Researcher: The target is the pyocin activator protein PrtN from Alteromonadales: MITETTLPNVVQLAEKLEASLMVQYGPVIGGSNLHKALGYVSSGAFRQAVYKKTLPIAVFSIENRRGKFALTKDVALWLATQRMQLQVG

The starting minibinder is: MSEKKEIFKEAMEILKKLEKALKKGDKKKSKKFFRQIIILMMIIVLLGYEEGDDEAARQILAKMYSAIENKKAMKKAVKEFRKFIESQ

Here is the predicted structure of the unmutated complex.
């Protein structure tokens, strides 16, 4: 159930993680910071995930900037969701 | 602070599962648990960013990232992680 992946605890953690990421990177994250925040070991692994369409969040291009970017909000929510999924057990 | 301590406790439980999987030679479970620890450590580092006191956590996370591609390095990183988390 999609509502089960967006619990109040997840939202609260996501807000804390977003605040930290926002200070460090602003409203979008790209490059090595993005693939590390998503748990990819290298830019190559990240690019392979882009090609295979296995990324856990939406990524996009920005005019006149190289590489892929993601919303800091989306990265934060994804990390919080992973944390909460590990608690089930 | 208690949230970080709860995450450290969960990471320790996953570490125990990872060590068991490594002893059994279960490569799939070892990679799974190792990545779960990396995600939790990423969260620890982010939660501590404003406090400015998580340099050791950042260093161990970096070592774990470099180890995920190398099976021998994974065992070494697990030993270093155990020492780190026991010091917390």

Modeller: Every structure here is a computed model of target and binder, and every outcome a prediction, not a measurement.

Researcher: Binder Met42, in helix 2, rests on target Ala37 and Leu79. Does M42P make a better or worse predicted binder?

Modeller: A far worse one, with no reliable bound arrangement. Proline probably disrupts the helix, besides removing a hydrophobic contact. The starting design remains the reference.

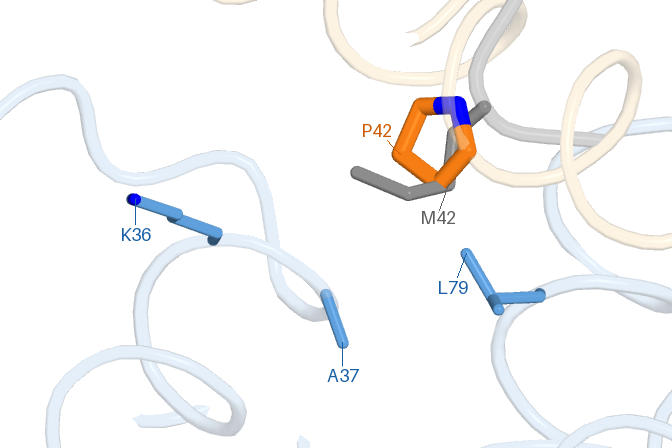
M42P beside target Lys36, Ala37 and Leu79, with the old side chain gray, the new one orange and target residues blue. Here and below, any dashes link polar atoms that lie close in one sampled model; some don't hold up in repeat predictions, and the text doesn't count them.

Researcher: Glu50, in binder helix 2, grazes target Ala19. With only E50Q changed, how does predicted affinity compare?

Modeller: It is higher, so this becomes the reference. Gln50 only brushes target Ala19 and Ser20, while binder Arg35 gains contact with target Gly39. These small shifts don't clearly explain the gain.

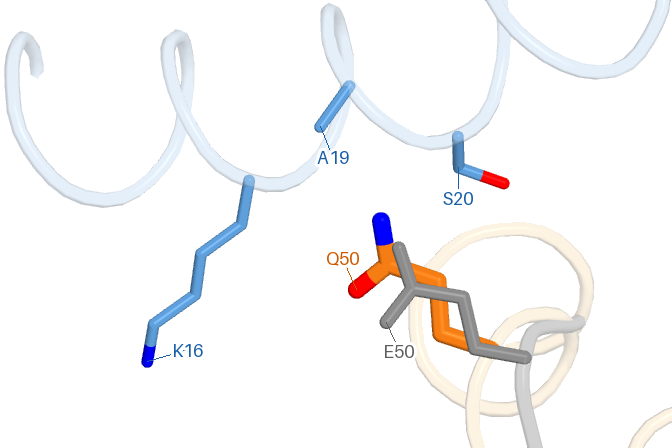
E50Q with target Lys16, Ala19 and Ser20.

Researcher: Binder Tyr65, in helix 3, touches target Lys36 and Val41 and hydrogen-bonds to the Lys36 backbone. Is the Y65F variant expected to bind worse?

Modeller: Yes, worse. Phe65 keeps only the packing against Lys36, suggesting that the hydroxyl helps anchor the ring in this setting.

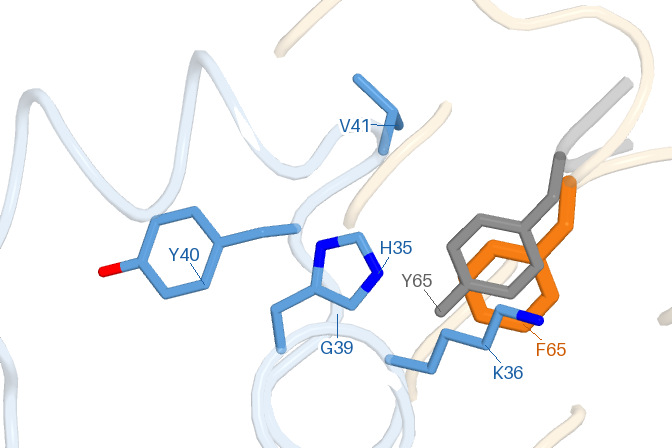
Y65F with target Lys36, Gly39 and Val41.

Researcher: In binder helix 1, Ile7 touches target Arg83, and Glu10 salt-bridges it and touches target Gln87. Binder Ile14 and Gly48 have no steady partners. Judge I7T/E10V/I14R/G48A: does predicted binding drop?

Modeller: No, it climbs, and all four mutations carry forward. Thr7 hydrogen-bonds to Arg83, Val10 lies against target Leu86 and Gln87, and Arg14 bonds to the Leu86 backbone. Ala48 stays unengaged, while binder Glu3 switches its salt bridge from target Lys16 to Arg83. Helix 1 may fit better, though no single mutation can be credited.

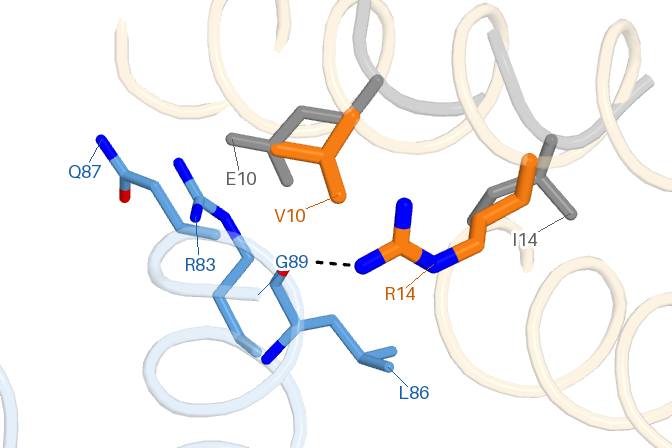
E10V/I14R with target Arg83, Leu86 and Gln87.

Researcher: Binder Arg35, in helix 2, hydrogen-bonds to the target's Leu38 backbone and touches its Gly39 and Tyr40. Does R35V sacrifice predicted binding strength?

Modeller: Yes, it does. Val35 hardly reaches Gly39, and binder Met42 loses target Ala37. Valine is probably too short, and its side chain cannot donate hydrogen bonds.

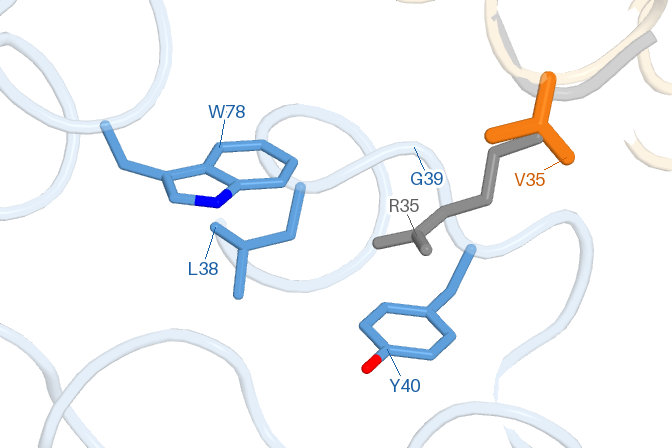
R35V with target Leu38, Gly39 and Tyr40.

Researcher: T7Q/F34M/R35F/I43M changes that arginine too. Binder Thr7 bonds to target Arg83, Phe34 touches target Val41, and Ile43 sits among target Leu17, Leu79 and Arg83. What is the impact on the modelled bound state?

Modeller: It is greatly destabilised, leaving no trustworthy pose. Lost hydrogen bonds and altered hydrophobic packing could both contribute, but cannot be separated.

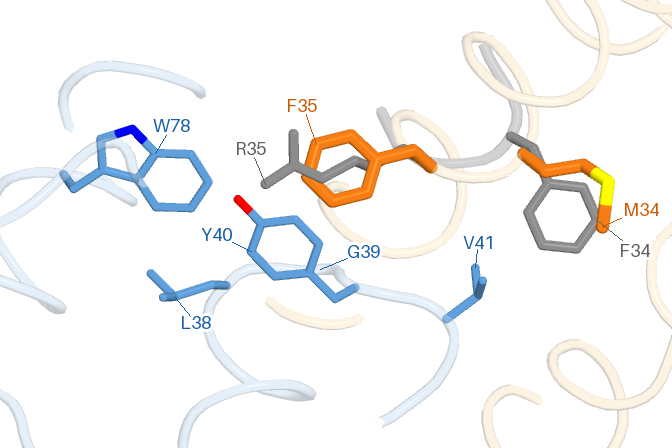
R35F/F34M laid onto the reference pose, with target Leu38, Gly39, Tyr40 and Val41.

Researcher: Binder Leu47, in helix 2, nestles against target Leu13, Lys16 and Leu17. Does L47F make a better or worse binder in the predictions?

Modeller: A worse binder. Phe47 retains only Leu13, and new contacts elsewhere don't compensate. A broad, flat ring seems to fit this patch less well than leucine.

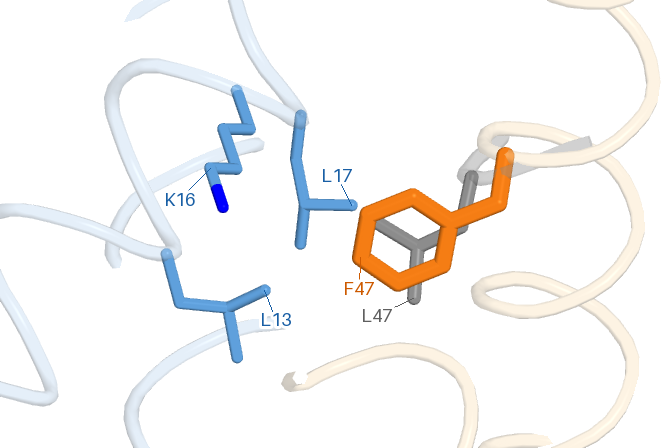
L47F with target Leu13, Lys16 and Leu17.

Researcher: Binder Met42 now touches just target Ala37. Imagine the reference with only M42I changed: how would computed affinity compare?

Modeller: Higher, making this the new reference. Ile42 contacts both target Ala37 and Leu79, although binder Arg35 loses its bond to target Leu38. The compact, branched side chain may fill this hydrophobic space more snugly.

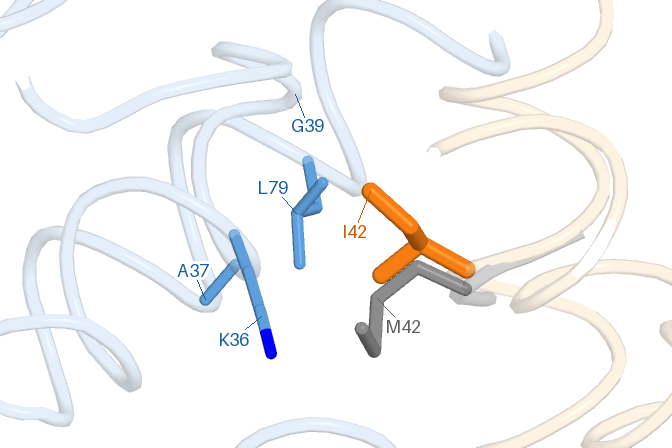
M42I with target Ala37 and Leu79.

Researcher: Binder Leu46 contacts target Leu17, Ser20 and Leu21, beside Leu47's patch. Binder Ile68 touches target Val41, while binder Glu13 has no steady contact. Is E13D/L46F/L47Y/I68M predicted to bind worse?

Modeller: Yes, far worse. Phe46 loses Leu21 and a backbone hydrogen bond to Ser20, and Tyr47 merely skims target Leu13. Met68 keeps Val41, and Asp13 reaches target Val88. The rings probably fit poorly, echoing L47F.

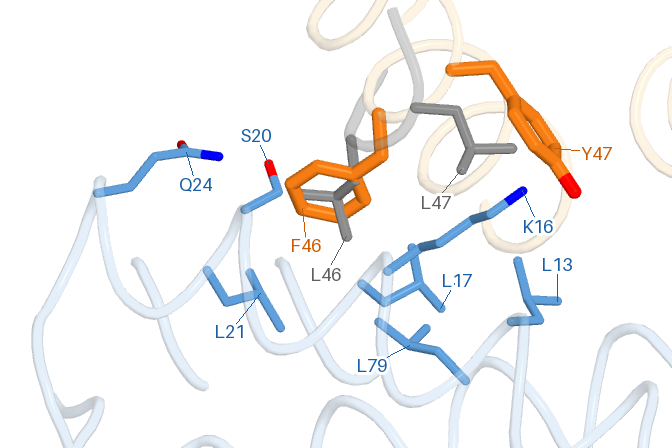
L46F/L47Y with target Leu13, Leu17, Ser20 and Leu21.

Researcher: Binder Glu6 brushes target Arg83 and Gln87, Thr7 bonds to Arg83, Arg35 now grazes target Gly39, and Leu40 touches target Leu86. Does modelled binding drop with E6Y/T7D/R35T/L40Y?

Modeller: Yes, it drops steeply, and no dependable complex emerges. Tyrosine might crowd the space at position 40, but there are no contacts to confirm that.

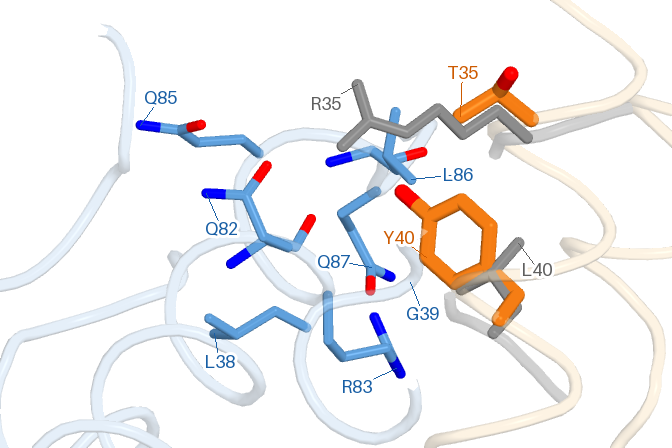
R35T/L40Y laid onto the reference pose, with target Gly39, Arg83 and Leu86.

Researcher: E6Q/Y49Q/Y65F/I68Y also changes the peripheral Glu6. Binder Tyr49 touches target Val23 and Gln24, Tyr65 bonds to the target's Lys36 backbone, and Ile68 meets target Val41. Is predicted strength sacrificed?

Modeller: No, it improves, and all four join the reference. Gln49 hydrogen-bonds to Gln24, Phe65 covers target Lys36, Gly39 and Val41, Tyr68 meets Val41, and Gln6 stays marginal. Binder Arg35 now bonds to the target backbone at Leu38 and Gly39. Since Y65F alone hurts an earlier design, the other changes may offset the missing hydroxyl.

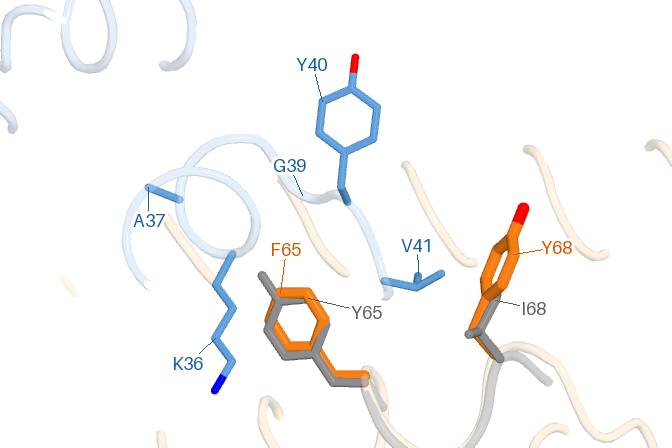
Y65F/I68Y with target Lys36, Gly39 and Val41.

Researcher: Binder Tyr68, in helix 3, leans on target Val41. How would you characterise the impact of Y68F on the bound state?

Modeller: It is predicted to be essentially unaltered, so Tyr68 stays. Phe68 makes the same contact, suggesting that this hydroxyl is dispensable.

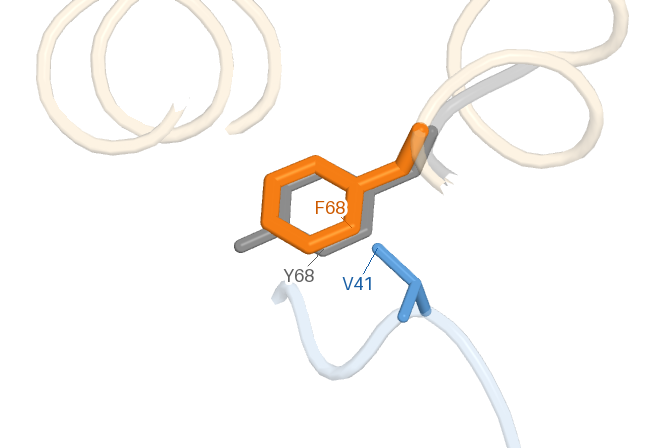
Y68F with target Val41.

Researcher: Binder Lys17, in helix 1, scarcely reaches target Gly89. Does K17M give a better or worse predicted binder?

Modeller: Neither; it stays comparable, and the reference stands. Met17 is equally marginal, so this edge position probably contributes little.

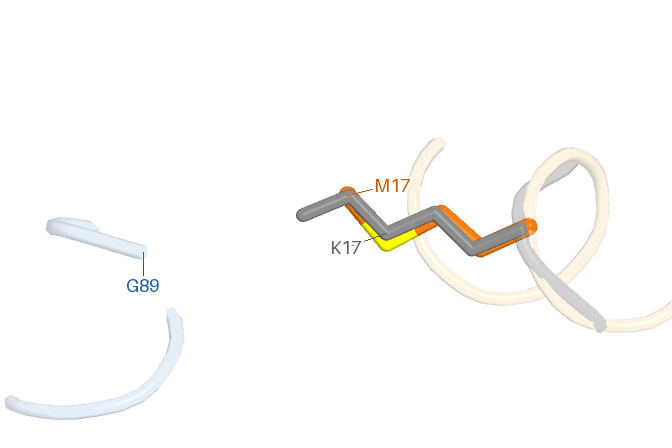
K17M with target Gly89.

Researcher: Along binder helix 2, Arg35 bonds to the target backbone, Ile42 touches target Leu79, and Leu46 and Leu47 share target Leu17. How would expected affinity compare after R35L/I42L/L46V/L47Q?

Modeller: Far lower than the reference. Leu35 loses the hydrogen bonds, Leu42 shifts to target Lys36 and Ala37, Val46 packs less against target Ser20, and Gln47 only grazes target Leu13 and Leu17. Polar anchoring and hydrophobic fit probably suffer together.

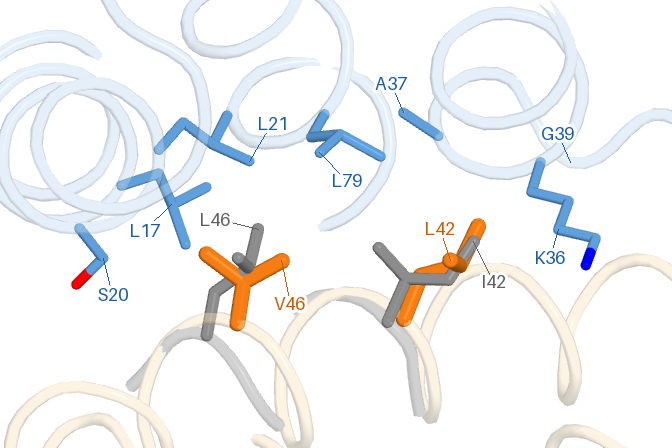
L46V/I42L with target Leu17, Ser20, Ala37 and Leu79.

Researcher: Binder Lys4 has no steady partner, Gln6 is peripheral, Val10 touches target Leu86 and Gln87, and Gln49 bonds to target Gln24. Is K4I/Q6E/V10D/Q49K expected to bind worse?

Modeller: Yes, worse. Asp10 gains a salt bridge to target Arg83 and a bond to the target's Val88 backbone, but leaves Leu86. Lys49 loses the Gln24 hydrogen bond, while Ile4 and Glu6 engage little. The new polar contacts apparently don't repay the losses.

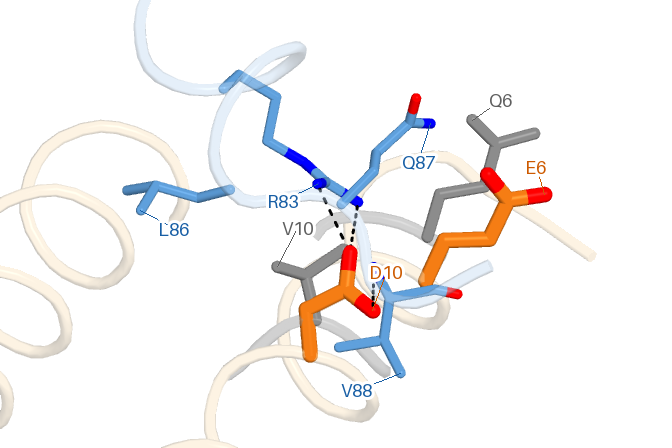
V10D/Q6E with target Arg83, Leu86, Gln87 and Val88.

Researcher: K17F/R35F/L46F/L47F replaces the binder's marginal Lys17, its backbone-bonding Arg35 and both its leucines against target Leu17. Does predicted binding drop?

Modeller: Yes, sharply. Phe17 has no steady contact, and Phe35 touches target Gly39 without hydrogen bonds. Phe46 loses target Ser20, and Phe47 keeps only target Leu13. Hydrophobic bulk seems a poor substitute for matching shape.

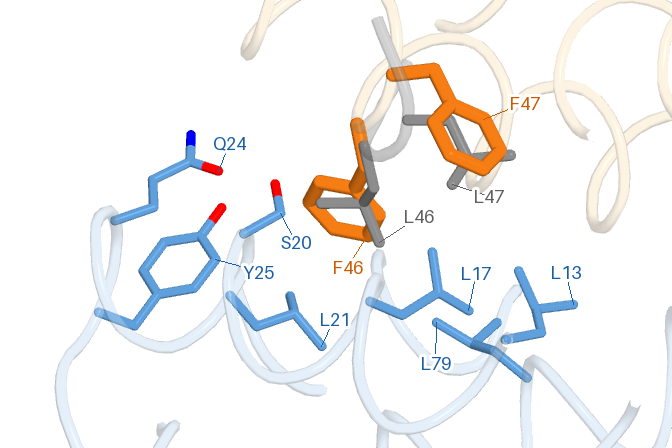
L46F/L47F with target Leu13, Leu17, Ser20 and Leu21.

Researcher: Binder Glu3, early in helix 1, touches target Leu13 and holds target Arg83 through a salt bridge and a backbone hydrogen bond. Does E3K sacrifice computed binding strength?

Modeller: Yes, a great deal, and the binder has no convincing placement. Reversing the charge probably turns attraction to Arg83 into repulsion.

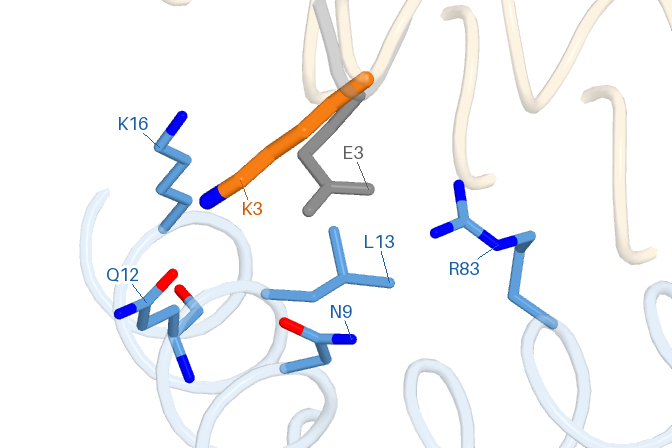
E3K laid onto the reference pose, with target Leu13, Lys16 and Arg83.

Researcher: Which design is best overall?

Modeller: The one carrying E6Q/I7T/E10V/I14R/M42I/G48A/Y49Q/E50Q/Y65F/I68Y, predicted to bind far better than the start: MSEKKQTFKVAMERLKKLEKALKKGDKKKSKKFFRQIIILMIIIVLLAQQEGDDEAARQILAKMFSAYENKKAMKKAVKEFRKFIESQ

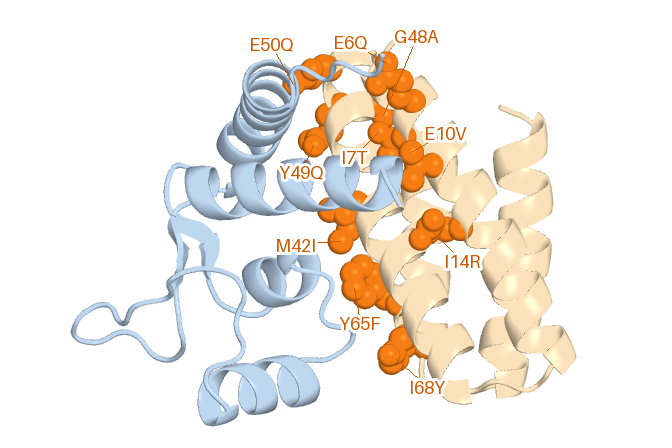
The final complex, target pale blue and binder pale orange, with side chains that differ from the start as orange spheres.

Researcher: What does this target want from a binder?

Modeller: The predictions favor an aliphatic core on binder helix 2: Ile42, Ile43, Leu46 and Leu47 against target Leu13, Leu17, Leu21 and Leu79. Nearby, binder Val10 and Leu40 cover target Leu86.

Around that core they favor polar partners: acidic Glu3 and hydroxyl-bearing Thr7 for target Arg83, long Arg35 for the target backbone at Leu38 and Gly39, and Gln49 and Gln50 for target Gln24 and Ser20. Binder rings at 65 and 68 cover target Val41. The choices at 7, 10, 49 and 68 improve the design only as parts of groups, so their individual value is less certain.

The predictions disfavor proline at 42, lysine at 3, a short hydrophobic residue at 35, and removing the Tyr65 hydroxyl on its own. Aromatic bulk is also best avoided at 47, and probably at 46.